# A helical minibinder against a DUF2846 protein

A phenylalanine on a loop marked this site on the DUF2846 domain-containing protein from Anaerolineaceae, with strands and other loops making up the surface around it. A 90-residue minibinder laid its first helix across the site, while its second helix touched one edge. Every structure and binding outcome here was computed, and nothing was measured.

Target sequence: MIRGKVLSVRWWLTISLWFFLPAACQTTPLEIEIENQSSLPICEVYISPQHQADFGENQLPEGEMISGGARRSFTLEAGEYDLLVRTCSEETVYSEAKINQNRQVLIGGEGKFPFRVTNQTGHEICYLYITQTEEWGEDHLGKVESILPGSVRLFFLAPAFYHARALDCNENVLGEIQNVNLVDSFDWVISP

Starting binder: SILDQMDDLDLQMANIKLNLPQRGARIERSARDIARRAAGGDPGMTDEERRRKDAEDRRQSREDRQEMERLKREWARLQKEYRELERQLQ

In silico complex, binder last:
Amino acid sequence: MIRGKVLSVRWWLTISLWFFLPAACQTTPLEIEIENQSSLPICEVYISPQHQADFGENQLPEGEMISGGARRSFTLEAGEYDLLVRTCSEETVYSEAKINQNRQVLIGGEGKFPFRVTNQTGHEICYLYITQTEEWGEDHLGKVESILPGSVRLFFLAPAFYHARALDCNENVLGEIQNVNLVDSFDWVISP
Amino acid sequence: SILDQMDDLDLQMANIKLNLPQRGARIERSARDIARRAAGGDPGMTDEERRRKDAEDRRQSREDRQEMERLKREWARLQKEYRELERQLQ
Repeated sequence: MIRGKVLSVRWWLTISLWFFLPAACQTTPLEIEIENQSSLPICEVYISPQHQADFGENQLPEGEMISGGARRSFTLEAGEYDLLVRTCSEETVYSEAKINQNRQVLIGGEGKFPFRVTNQTGHEICYLYITQTEEWGEDHLGKVESILPGSVRLFFLAPAFYHARALDCNENVLGEIQNVNLVDSFDWVISP
Repeated sequence: SILDQMDDLDLQMANIKLNLPQRGARIERSARDIARRAAGGDPGMTDEERRRKDAEDRRQSREDRQEMERLKREWARLQKEYRELERQLQ
């Protein structure tokens, strides 16, 4: 009778302890998934804790890539992270700062095509607008990304006519194009 | 506020960190182009011009790393100040 009561109490306490500890005190591991729905292979994935001075090592093992149609997940300790994704040609396709929850990143997509921006100016591009309408809308680089001189940024867009505009960090226009017919790819080389 | 200032520092540090791989890639391409030219490839740019651009990229990378360290110290200072204010309110 005492043995049965002790076993029942221990089993009940164990269950209660598991309910309170795993969910309440420890955050679940953070997962970042990158799905490549583009024709361009991904060779570089950088994920680093916020405030680390640099990205550290490529998260893809040597020789590994995320081919078109593939996906790759990275499991991390709970925290805040910065993410950078580049193709095998060192072209940026995605960046995000301060990731603190599970993230699913889609590169490309069904019916989406590369709009390539090559910065051949002597200036940093801080704002990039791409629109189908008469209004510029939101900056496609966001609050933290820029395109350095000599660097390439890729956007994946549906087929359409686009207007695009690139500004330096003082909001001076570095280049502007109108009525670009995106059919299967477009290369915008921005020069002096 | 202190928290708004720390958020602004977070974004500045993220921008610097995102730019560092772009500079590294240009330096590596420059080294490959110099090696390819020595092997009989098409140079595109004189070796002197390329070395000058590489030196500027290395200088900018050093400045970015120094600025990152300065921003990290300022963030830490603000965090300490915020914690002290919290203690005074208890």

## 1. L11D

Leu11, on the binder's first helix, rested against the target's Val144. For predicted binding, L11D was highly beneficial, and this variant became the parent sequence. Asp11 kept the valine contact and added a salt bridge to target Lys143. A carboxylate probably suited a position beside that lysine better than a hydrocarbon did.

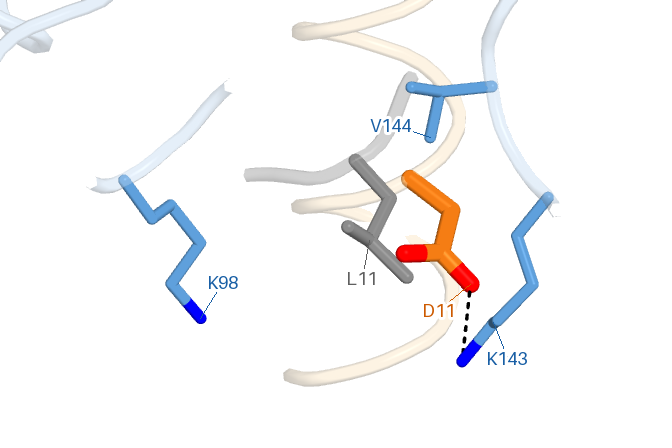
L11D beside target Lys98, Lys143 and Val144, with the old side chain gray, the new one orange and the target's residues blue. Each close-up shows one of several predicted models, with close polar atoms joined by dashes; the text counts only contacts that most of the models share.

## 2. Q22L

Binder Gln22 lay against target Leu148 and hydrogen-bonded to Ser151 and the backbone of Ser146 and Leu148. Adding Q22L was predicted to make binding much weaker, so glutamine stayed. Leucine touched target Arg86 and Leu148, but its side chain could form no hydrogen bonds, which likely explained the loss.

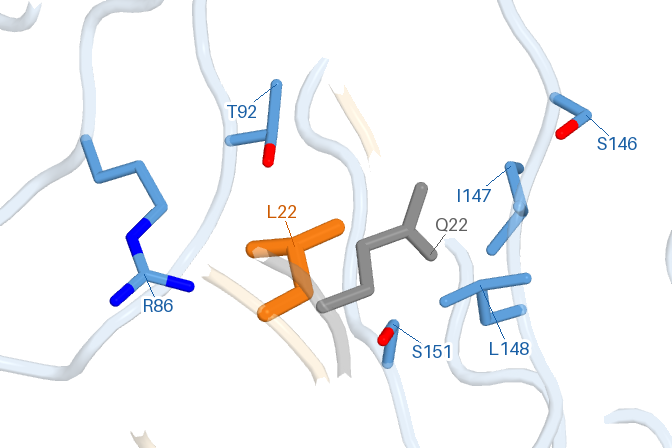
Q22L with target Arg86, Ser146, Leu148 and Ser151.

## 3. K17R

Binder Lys17 paired with target Asp82, hydrogen-bonded to Ser48 and the backbone of Pro49 and Gln52, and ran alongside Ala53, Asp54 and Phe55. Modelled binding strength for K17R seemed level with the parent sequence, and lysine was retained. Arginine kept the salt bridge and leaned on target Ser48, Gln50 and Phe55, though without the hydrogen bonds. Preserving the charge pair may have been enough.

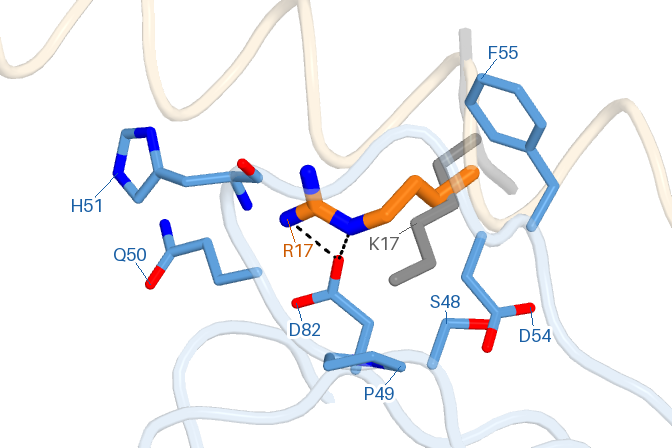
K17R among target Ser48, Gln50, Phe55 and Asp82.

## 4. K17N

This step put a short, neutral amide in place of the same lysine, the partner of target Asp82. As I read the prediction, K17N was a large loss for binding, and it was dropped. The variant could not be placed reliably on the target, leaving no contacts to interpret. Presumably asparagine lacked both the reach and the charge that lysine and arginine shared.

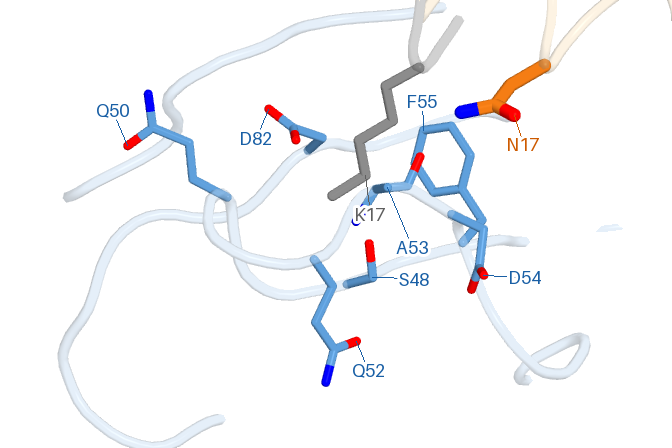
K17N laid onto the earlier design's pose, near target Ser48, Gln52, Phe55 and Asp82.

## 5. K17Q and P21G

Two replacements came together: glutamine for binder Lys17, opposite target Asp82, and glycine for binder Pro21, which touched target Phe55 and Leu84 and hydrogen-bonded through its backbone to Arg86. The pair's computed affinity came out far behind the parent sequence, and neither was kept. Again there was no trustworthy model of the complex. Glutamine removed the charge, while glycine removed packing surface and may have loosened the helix, but their effects could not be separated.

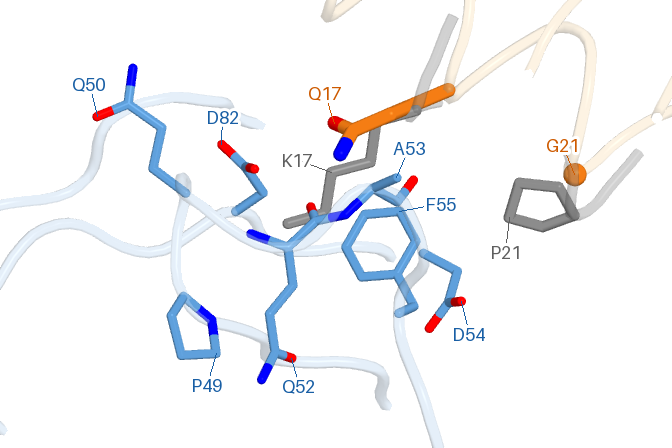
K17Q and P21G laid onto the earlier design's pose, near target Gln52, Phe55 and Asp82.

## 6. Q22M

Methionine took the place of binder Gln22, whose amide bonded to target Ser146, Leu148 and Ser151. In terms of predicted binding, Q22M was a long way back from the parent sequence, which stood. Met22 only grazed target Arg86, Thr92 and Ser151. With both a branched and a flexible nonpolar side chain faring poorly, the amide's hydrogen bonds looked like the important feature.

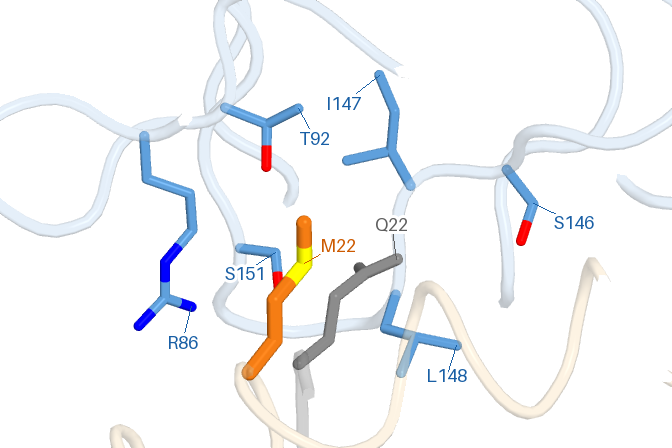
Q22M with target Arg86, Thr92, Leu148 and Ser151.

## 7. P21F

Binder Pro21, sitting on target Phe55 and Leu84, was replaced by phenylalanine. For modelled binding, P21F was beneficial, and it joined L11D in the parent sequence. The ring kept both contacts and also packed against target Tyr46 and Arg86. The backbone hydrogen bond to Arg86 disappeared, as did the salt bridge from binder Asp11 to target Lys143. Fuller coverage of this largely nonpolar patch probably outweighed those losses, and removing a proline may also have steadied the helix.

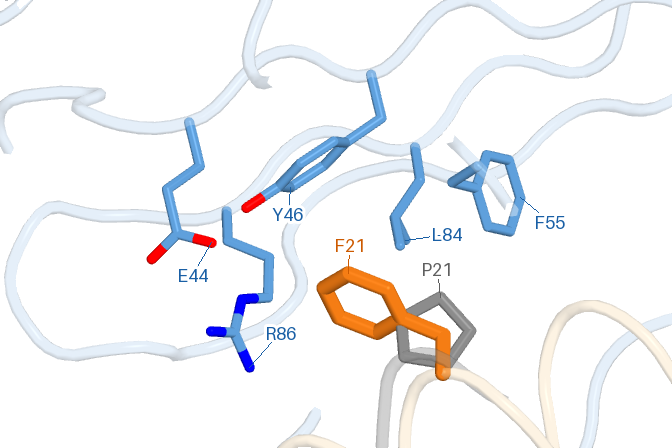
P21F with target Tyr46, Phe55, Leu84 and Arg86.

## 8. D7E and L18F

Binder Asp7 formed a salt bridge with target Lys98, while binder Leu18 contacted target Phe55, Leu84 and Glu145. Adding D7E and L18F was expected to leave binding about the same, and neither went forward. Glu7 merely brushed target Lys98 and Lys143, whereas Phe18 settled against Phe55, Leu84, Ser95 and Val144. The larger ring may have offset the lost salt bridge, or both changes may have mattered little.

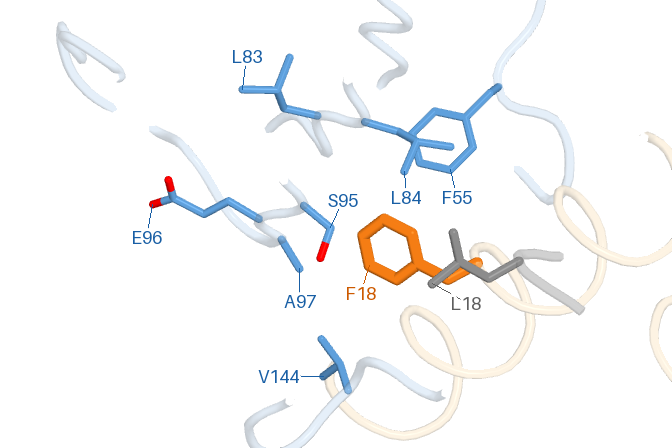
L18F among target Phe55, Leu84, Ser95 and Val144.

## 9. Q79L

Gln79, on the binder's second helix, had no consistent contact with the target. Predicted binding strength for Q79L seemed on a par with the parent sequence, which was left unchanged. Leucine found no lasting partner either, the likely reason it made no difference.

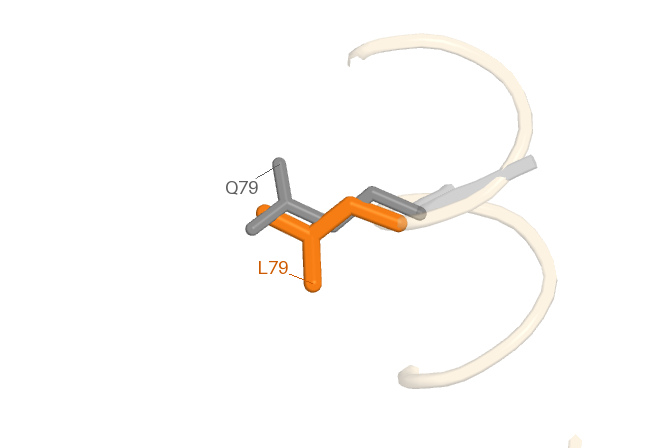
Q79L, with no target residue close enough to be drawn.

## 10. P43S

Pro43 sat in a binder loop, clear of the interface. To my eye, P43S was a non-event for computed binding, and proline stayed. Serine likewise did not engage the target, and any added flexibility in the loop apparently mattered little.

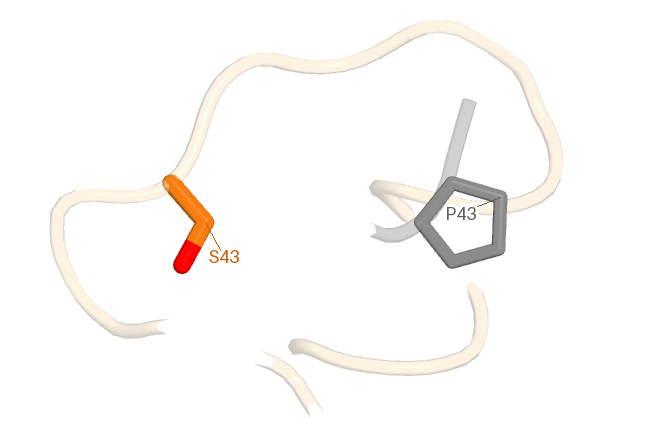
P43S with the old binder laid onto the new pose and no target residue near enough to show.

## 11. W75Y

Trp75, on the binder's second helix, leaned on target His51. The modelled affinity of W75Y came out even with the parent sequence, so it was not adopted. Tyrosine held the same contact, although binder Lys72 lost touch with that histidine. A smaller aromatic ring seemed able to do the same job.

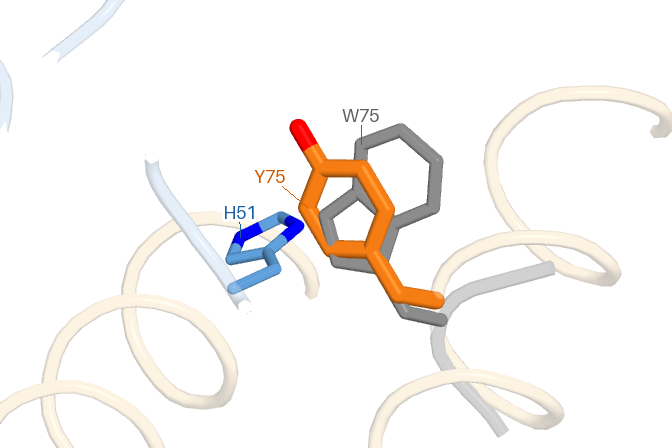
W75Y beside target His51.

## 12. N15D and R23L

Binder Asn15 hydrogen-bonded to target Ser146 and the backbone of Val144, and binder Arg23 lay against target Leu148. In terms of predicted binding, N15D with R23L was neither a gain nor a loss, and both were set aside. Asp15 still touched Val144 but lost the hydrogen bonds and sat near the like charge of target Glu124, while Leu23 kept the Leu148 contact. New packing elsewhere, on target Gln52 and Ala53, may have compensated, but the contacts did not clearly explain the result.

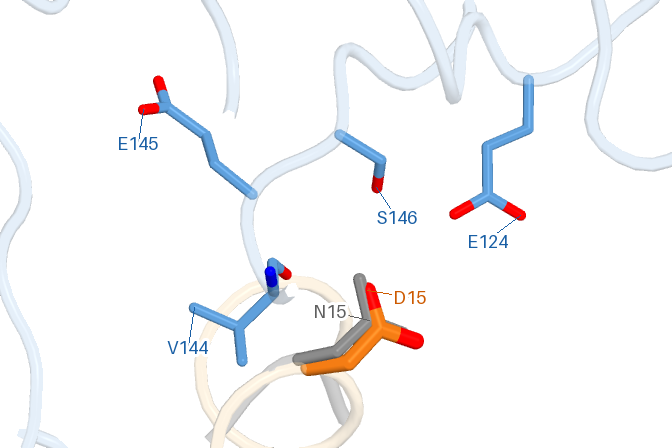
N15D with target Glu124, Val144 and Ser146.

## 13. D7N

This replacement neutralized binder Asp7, a salt-bridge partner of target Lys98. For computed binding, D7N was inconsequential, and aspartate remained. Asn7 hydrogen-bonded to the same lysine, suggesting that a full charge was unnecessary here.

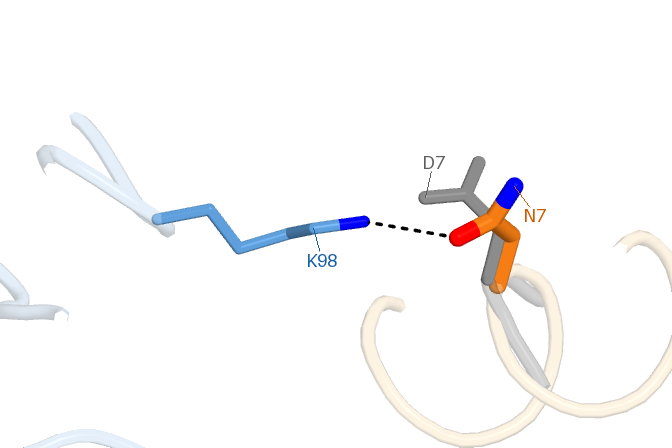
D7N beside target Lys98.

## 14. W75F and Q79L

On the binder's second helix, Trp75 touched target His51 and Gln79 had no regular partner. Adding W75F and Q79L was predicted to make binding tighter, and both entered the parent sequence. Phe75 lay across target His51, Gln52 and Ala53, while binder Leu79 and Tyr82 now also met His51. Perhaps the smaller ring let the helix fit more closely around the histidine. Q79L had been neutral alone, but W75F was never tried alone, so the gain could have come from the phenylalanine or from the combination.

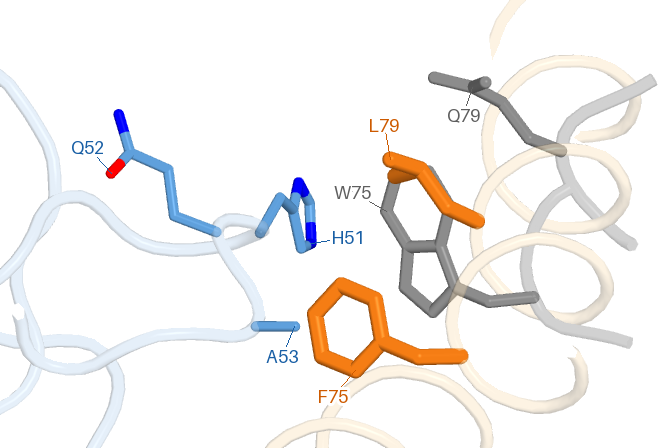
W75F and Q79L near target His51, Gln52 and Ala53, with the old binder laid onto the new pose.

## 15. D7E and N15K

Binder Asp7 paired with target Lys98, and binder Asn15 touched target Val144 and hydrogen-bonded to its backbone. Modelled binding strength for D7E with N15K seemed level with the parent sequence, and neither was carried forward. Glu7 only skimmed target Lys143, and Lys15 kept the valine contact without the hydrogen bond. Binder Asp11 regained its salt bridge to Lys143, possibly balancing those losses.

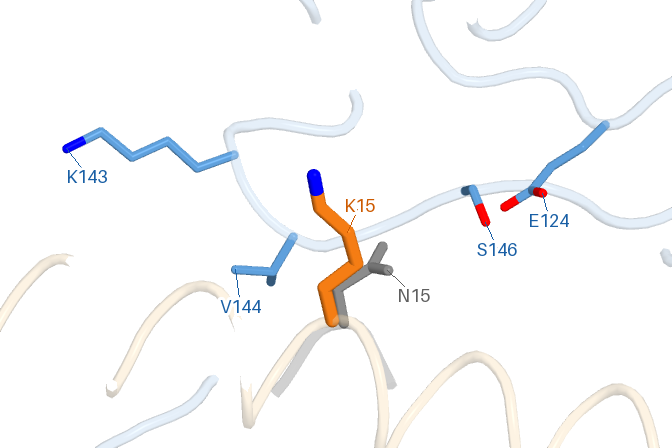
N15K with target Glu124, Lys143, Val144 and Ser146.

## The resulting design

The best design in the series carried L11D, P21F, W75F and Q79L. Its interface was modelled with confidence, and its predicted binding was far better than that of the starting binder.

Final binder: SILDQMDDLDDQMANIKLNLFQRGARIERSARDIARRAAGGDPGMTDEERRRKDAEDRRQSREDRQEMERLKREFARLLKEYRELERQLQ

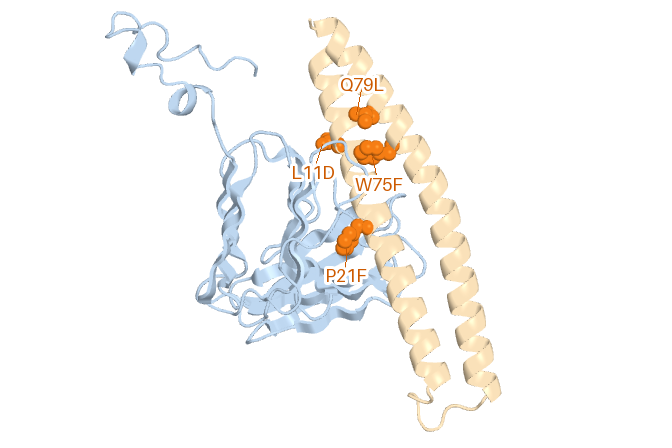
The whole final complex, with the target pale blue, the binder pale orange and the side chains that differ from the start as orange spheres.

## What this target wants from a binder

The predictions favored two polar anchors on the binder's first helix: a long, positive side chain at 17, lysine or arginine, to reach target Asp82, and glutamine at 22 to hydrogen-bond with target Ser146, Leu148 and Ser151. Between them, they preferred phenylalanine to proline at 21, over target Tyr46, Phe55 and Leu84, with a bulky nonpolar neighbor at 18. At 11, near target Lys143, they strongly preferred aspartate to leucine, although its salt bridge came and went. On the second helix, they favored phenylalanine at 75 together with leucine at 79, both against target His51.

Binder positions 7, 15, 23 and 43 appeared to tolerate the replacements tried, several of them tested only in pairs. The changes to avoid, by these predictions, were a nonpolar side chain at 22 and a short, neutral one at 17, as well as glutamine at 17 combined with glycine at 21.